Scientist: The target is a TetR family transcriptional regulator from Thiohalorhabdus denitrificans: MGRLSSAREELITTAADELWQGSYGSVGVGALCSAAGVKRGSFYYFFDSKDDLVLAALEHSWERMQAQFERVLGDESVPPLQRLPRFFDAVAEMHDRVRQESGHVPGCPFGNLSVELGNFHDPIRERVADIFRRATAHFAGLLRAAHAAGEIPLESPEEAERRAEQIFGAMQGAQVLAKTHADPDAIRRMAPVAVAIARGDAES

The starting nanobody, numbered sequentially along its chain, is: QVQLQESGGGLVQAGGSLRLSCAVSGINIFGYRIYWYRQAPGKQRELVAIIGMMGDTLYADSAKGRFTISRDNTKNTVYLQMDNLKPEDTAVYYCNARSIKGDYWGQGTQVTVSS

Modelled complex:
């Protein structure tokens, strides 16, 4: 009764999970259909290609991450600048839990995919780039709030965007280190660097 | 050796509740998507609920609003809370752990809902 209406969602969520735990190269349409319990004909009813499914899976994964940005960086009960180390801590805590449960630190699903496909797969690279801009926009919004609260100097909107990109880069690098060393504390240790960037200390 | 063991089934009156458990050994369930299926006598096995590696859930239309799937990765166990049960929910319920690495099934637990 609901099998066809749920098959698309099963494919998307399966792909998001398998991409995060593995890689683009390690998952094929047949394997994804088998893992999702979906017939191959049903796959082609919903998606023209593996890439179309992967794009939908990336949007699904972003929806989960966006909720975390909104919850932590949008927490008006906390002064804006203090939200930044809380966000780094929240990301580290998620990785702590995954490590405890699985023995690995998986890293950022978007960062992982960017590294695997960066020069080889323009449609997916372009979608990840857009997702990175959405994530950076959350940090830029935080910086503008911190400036409005008198917590940091900020000369222009362009400065907020530049610092936000630097903070996002620090987060991505910290997640690579956390994944490689199986040590989520690498993310926590980056929080003071992110705060220094937010204050403009890295600009001089 | 991988084993999935369902428990918590039984006889319950319509409108009642049951909580099914699926205890897993031999694999770490974190890396697997977990499914609950059910099969009534003479009918095809049908999907009930799915929980992904990060806890996101999908439900069959017949289960939405009444059933809740959850996972406790530290106990390597998955649950299906079934509320407001109806006679048409009578079936053998199976848990299934699935990924591109493997596909494992439990032996099932009987749920019987009387009117």

Colleague: All the structures and binding outcomes here come from computation, not measurement.

Scientist: Does changing the binder's G to P at position 31, M to K at 54 and L to I at 58 damage the interface?

Colleague: Yes, predicted binding suffers badly, and the variant cannot be placed reliably. In the reference, G31 has no steady contact, M54 rests against target W20 and R64, and L58 against target E9 and E10. Proline may strain CDR1, or lysine may repel R64, but the effects can't be separated.

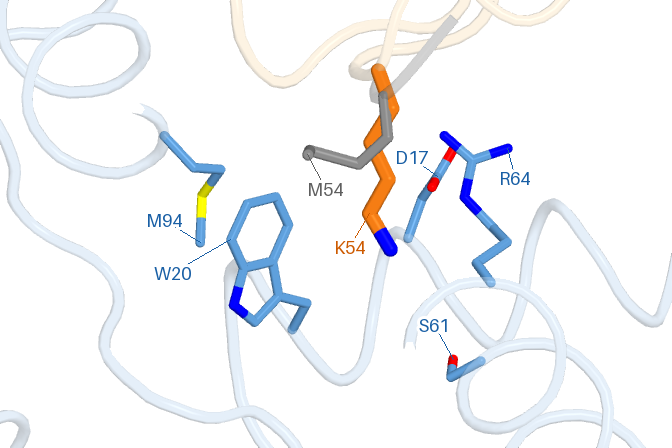
M to K at 54 near target D17, W20 and R64, with the old side chain gray, the new one orange and target residues blue. The close-ups each come from a single predicted structure, whose polar contacts are dashed; the text counts only contacts that most of the models share.

Scientist: Would you keep or drop R to K at position 33?

Colleague: Drop it; predicted binding falls sharply. Binder R33 hydrogen bonds to target T13 and T14 and forms a salt bridge with D17, while the lysine variant finds no convincing pose. The charge is unchanged, so arginine's reach and broad hydrogen-bonding tip probably matter.

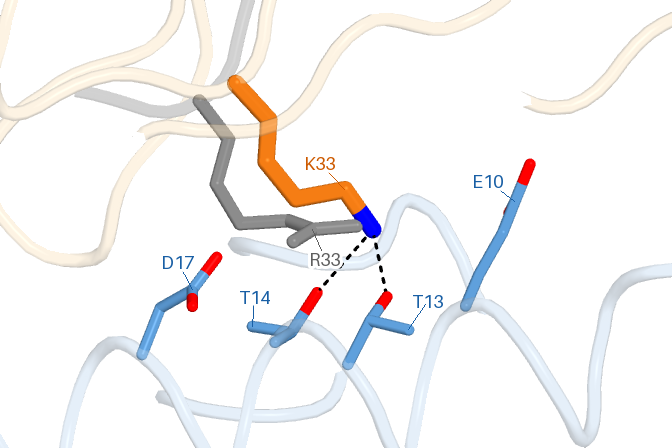
R to K at 33, with target T13, T14 and D17.

Scientist: Would L to I at position 58 hurt the binder's grip?

Colleague: No, binding should hold steady, and the reference stays. Leucine lies against target E9 and E10, isoleucine against E9 alone. That E10 contact seems dispensable here.

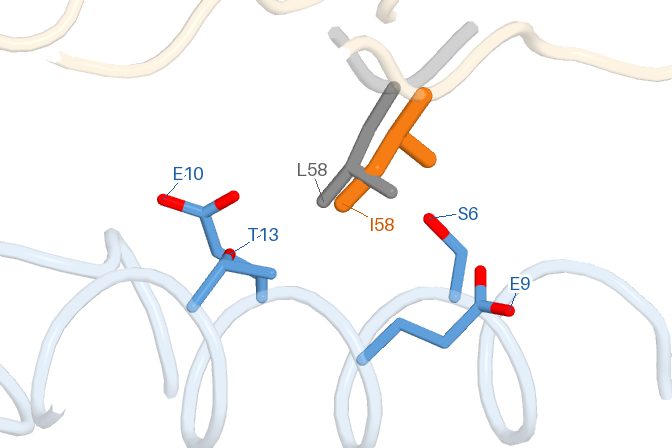
L to I at 58, with target E9 and E10.

Scientist: What do F to V at position 30, M to R at 53 and M to I at 54 do to the complex?

Colleague: They greatly weaken it in the prediction, leaving no trustworthy pose. Binder F30 nestles among target Q21, V98, E101 and S102, while M53 lies on D17 and Q21, its backbone hydrogen bonded to D17. Along with M54, these large nonpolar side chains all change at once, so none takes the blame alone.

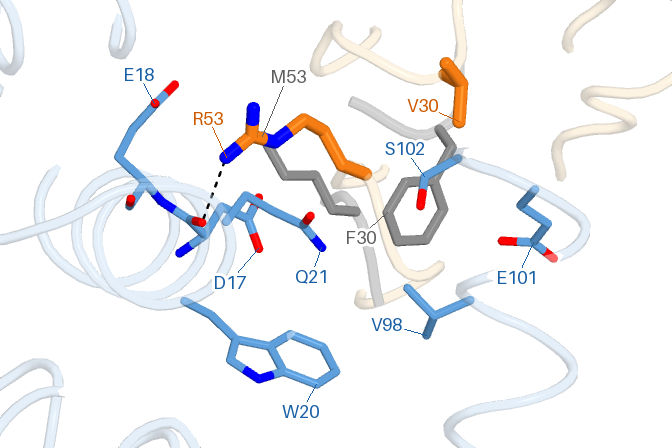
F to V at 30 and M to R at 53, with target D17, Q21, V98 and E101.

Scientist: What's the effect of G to A at position 52?

Colleague: Negative, by prediction, and the pose becomes uncertain. Binder G52 only grazes target D17, so lost contacts explain little. An added methyl may crowd this spot or shift CDR2.

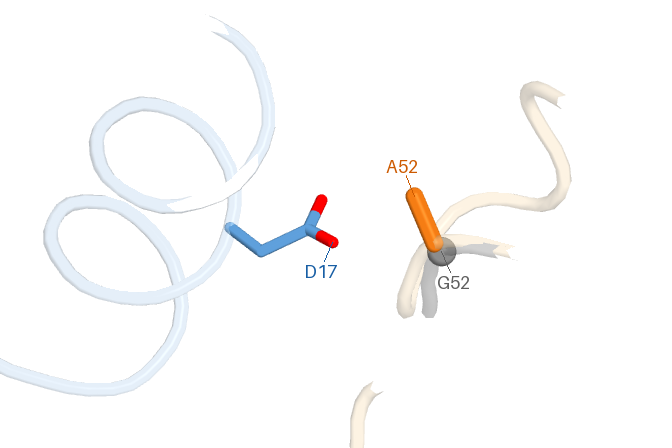
G to A at 52, overlaid on the earlier design's pose, with target D17.

Scientist: Does F to L at position 30 tend to improve or spoil binding?

Colleague: It is predicted to spoil it severely, with no dependable pose. Leucine is hydrophobic too, but probably cannot cover target Q21, V98, E101 and S102 as the flat ring does.

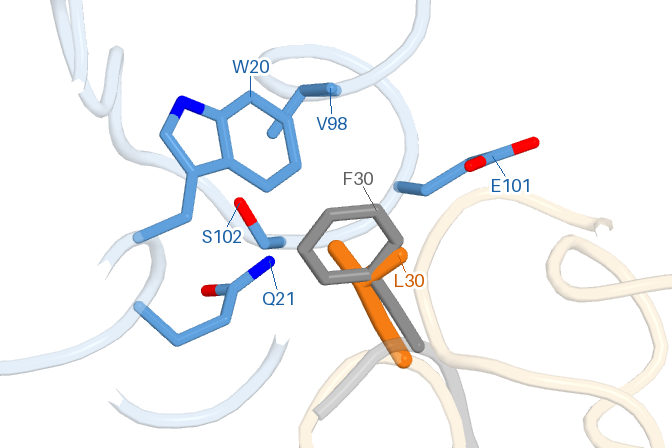
F to L at 30, with target Q21, V98, E101 and S102.

Scientist: Do D to N at position 56 and R to N at 98 damage the interface?

Colleague: Yes, binding likely suffers greatly, and the docking is unresolved. Binder D56 sits near the like-charged target D17, but hydrogen bonds to H60 and pairs with R64. Asparagine cannot form that salt bridge, and at 98 it may fall short of target A35, which the arginine touches. Either could contribute.

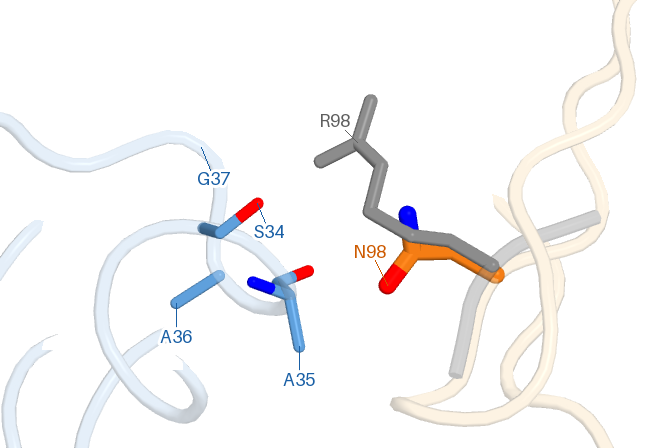
R to N at 98, with target S34, A35 and G37.

Scientist: Would you keep I to H at position 50, M to N at 53 and I to K at 100?

Colleague: Drop them; expected binding is far weaker, without a credible pose. Binder I50 leans on target E10, and I100 on E18 and A31, with a backbone hydrogen bond to E18. All three replacements are more polar, so hydrophobic packing may be lost despite the acidic surroundings.

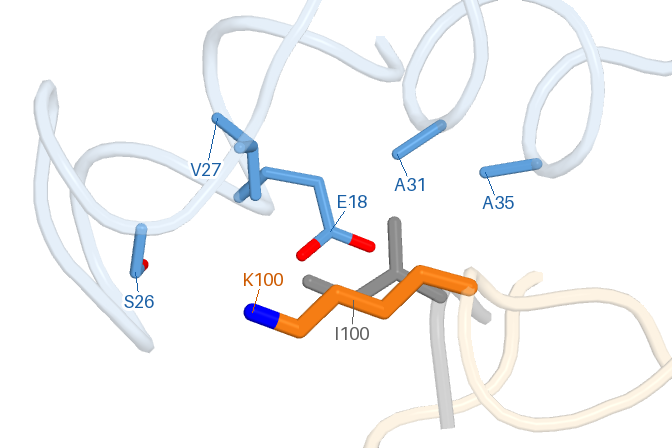
I to K at 100, with target E18, V27 and A31.

Scientist: Would I to F at position 50 with S to D at 99 hurt the grip?

Colleague: Yes, modelled binding weakens drastically, and no clear pose emerges. A ring may not fit where I50 meets target E10. Binder S99 only brushes target E18 and A35, but an aspartate there could repel E18.

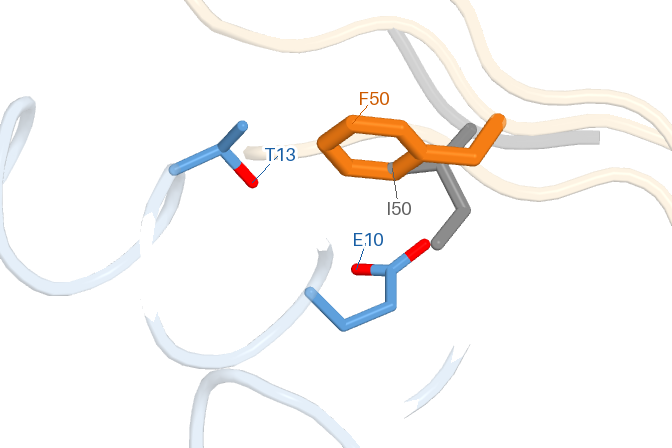
I to F at 50, with target E10 and T13.

Scientist: What do F to P at position 30 and G to S at 52 do to the complex's strength?

Colleague: They weaken it in the model, and the placement is doubtful. Proline removes the ring from the patch around target V98, while serine adds bulk beside target D17. Both positions have already proved sensitive individually.

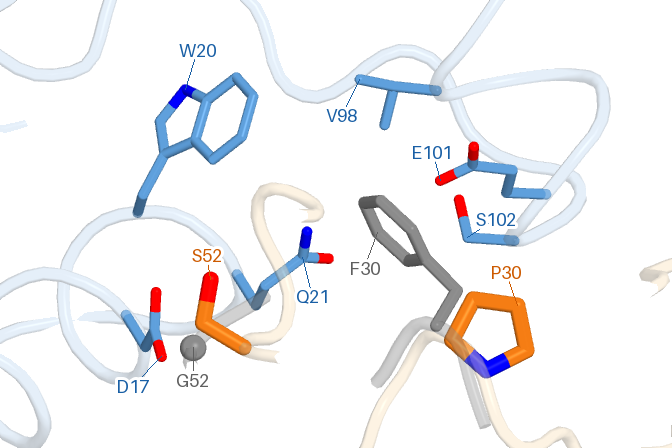
F to P at 30 and G to S at 52, with target D17, Q21 and V98.

Scientist: What's the effect of Y to R at position 35 with L to Y at 58?

Colleague: Positive, as predicted binding goes, so this becomes the reference. Binder R35 keeps the tyrosine's hydrogen bond to the backbone of target A35 and adds a salt bridge with E10. Y58 trades the leucine's contacts with target E9 and E10 for T13. Either mutation could account for the gain.

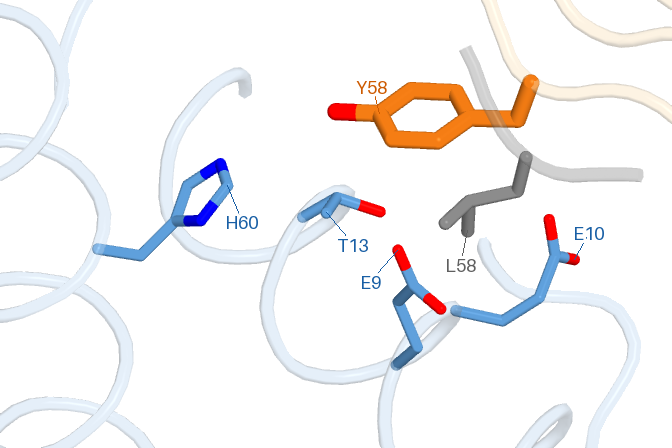
L to Y at 58, with target E9, E10, T13 and H60.

Scientist: Does G to F at position 31 improve or spoil binding?

Colleague: It improves predicted binding and is carried into the new reference. Glycine had no lasting contact, whereas phenylalanine settles against target S102 and H104. The ring probably helps by extending the patch that binder F30 already covers.

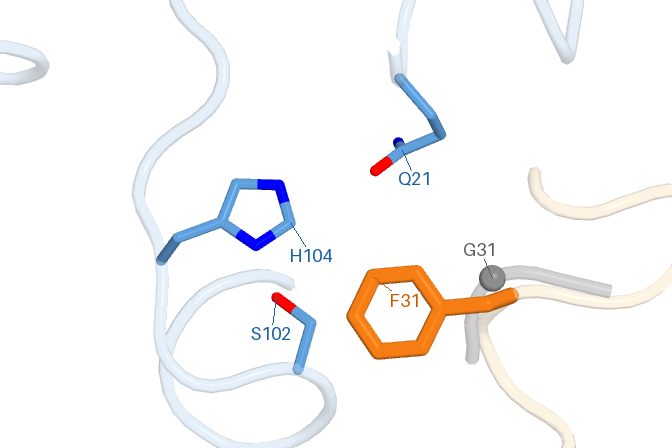
G to F at 31, with target Q21, S102 and H104.

Scientist: Do R to E at position 35, G to A at 52 and Y to I at 58 damage the interface?

Colleague: No, they likely benefit binding, and all three enter the reference. Binder position 35 gives up its hydrogen bond to the target A35 backbone for a salt bridge with target R3, despite lying near the like-charged E10. Binder Y37 and L47 now engage R3 too. Position 58 moves from target T13 and H60 to E9 and E10, and A52 still only skims D17. Binder R33 gains packing against target E10, but loses its D17 salt bridge and its packing on T13 and T14.

The grip on R3 may explain the gain, though no mutation is isolated. Alanine at 52 was unfavorable alone, so its effect may depend on its neighbors.

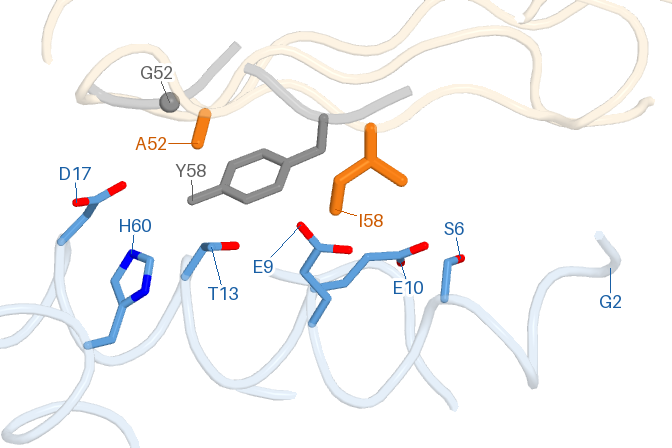
Y to I at 58 and G to A at 52, with target E9, E10, T13 and D17.

Scientist: Would you keep F to W at position 31, M to Q at 54 and D to L at 56?

Colleague: Drop them; computed binding is much worse. W31 retains target S102 and H104 and adds Q21, including a backbone hydrogen bond. Q54 stays against target W20 and R64 and hydrogen bonds to D17 and R64. But L56, lying on target E9 and T13, loses the aspartate's bonds to H60 and R64. Binder R33 gains a salt bridge with target E10, while M53 loses Q21 and I58 loses E10. Losing the aspartate is a plausible cause, though unproven.

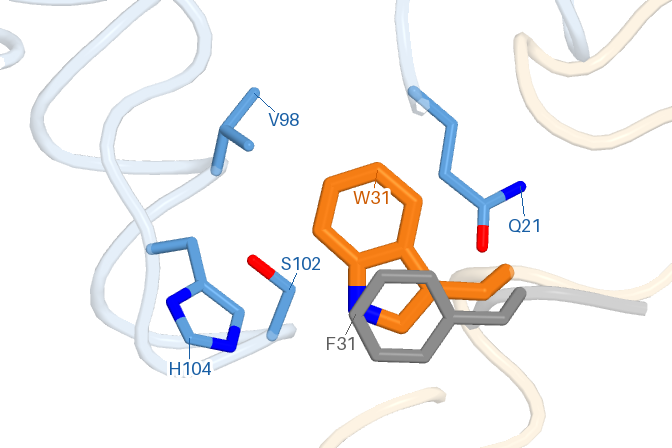
F to W at 31, with target Q21, S102 and H104.

Scientist: Would I to E at position 100 hurt the grip?

Colleague: Yes, it is expected to weaken binding greatly, and no reliable pose remains. Binder I100 now sits against target E18, V27 and A31. Glutamate would bring charge to a partly hydrophobic spot beside another acid, which probably explains the loss.

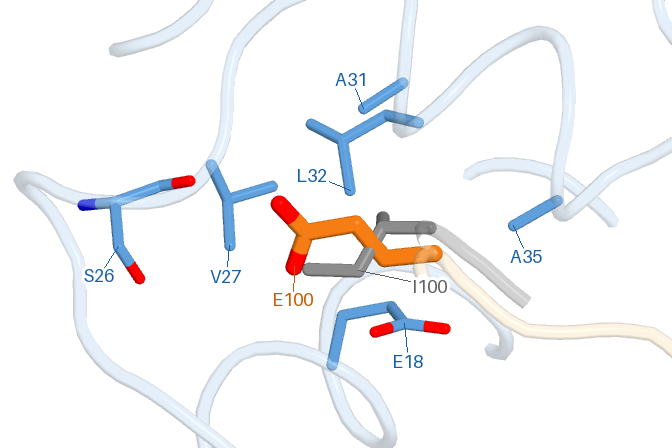
I to E at 100, with target E18, V27 and A31.

Scientist: What do F to L at position 30, M to T at 54 and R to N at 98 do to the complex?

Colleague: They weaken it heavily in the prediction, leaving its arrangement uncertain. Leucine at 30 was already costly alone. Shorter side chains may also forfeit M54's contacts with target D17, W20 and R64, and R98's with target A35 and G37.

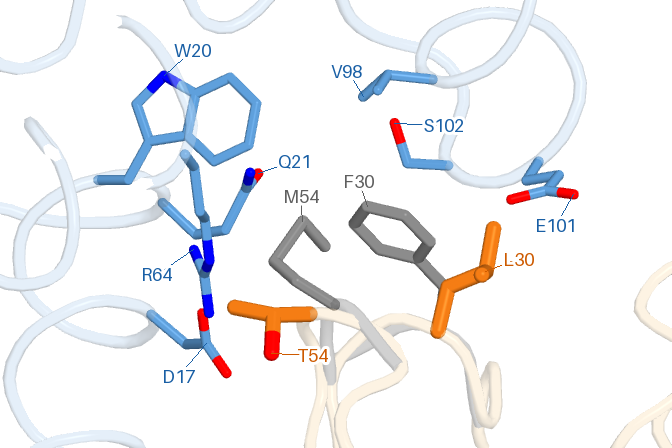
M to T at 54 and F to L at 30, overlaid on the earlier design's pose, with target W20, Q21, R64 and V98.

Scientist: What's the effect of M to F at position 53?

Colleague: Negative, and strongly so in the model. Phenylalanine keeps the backbone hydrogen bond to target D17 and the packing on D17 and Q21, and even reaches W20. The contacts don't explain the loss; perhaps a rigid ring fits less comfortably than flexible methionine.

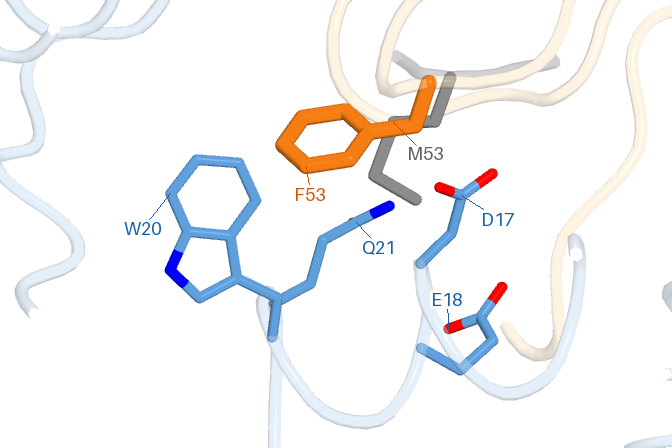
M to F at 53, with target D17, W20 and Q21.

Scientist: Which design is best overall?

Colleague: The reference carrying F31, E35, A52 and I58. It is predicted to bind far better than the start, with a confidently modelled interface: QVQLQESGGGLVQAGGSLRLSCAVSGINIFFYRIEWYRQAPGKQRELVAIIAMMGDTIYADSAKGRFTISRDNTKNTVYLQMDNLKPEDTAVYYCNARSIKGDYWGQGTQVTVSS

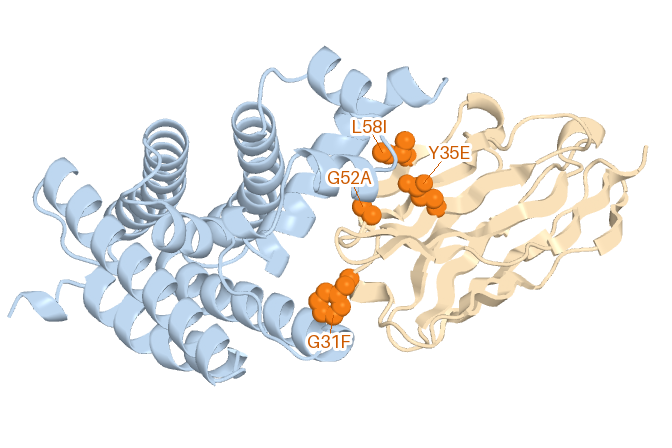
The final complex, with the target pale blue, the binder pale orange and side chains that differ from the start as orange spheres.

Scientist: So what does this target want from a binder?

Colleague: The predictions favor phenylalanines at binder positions 30 and 31, covering target Q21, V98, E101, S102 and H104. They favor arginine at 33 for hydrogen bonds to target T13 and T14, flexible methionine at 53 against D17 and Q21, and hydrophobic isoleucine at 100 against E18, V27 and A31. Single mutations support each of these.

With less certainty, since they changed only in combinations, they favor binder I50 on target E10, M54 on W20 and R64, D56 bonding to H60 and R64, R98 on A35 and G37, and E35 joining Y37 and L47 around R3. Position 58 is more forgiving, accepting leucine or isoleucine.

They argue against shrinking the ring at 30, lysine at 33, phenylalanine at 53, an acid at 100, and enlarging the glycine at 52 on its own. Here, neither a conservative swap nor an extra contact guarantees that predicted binding holds.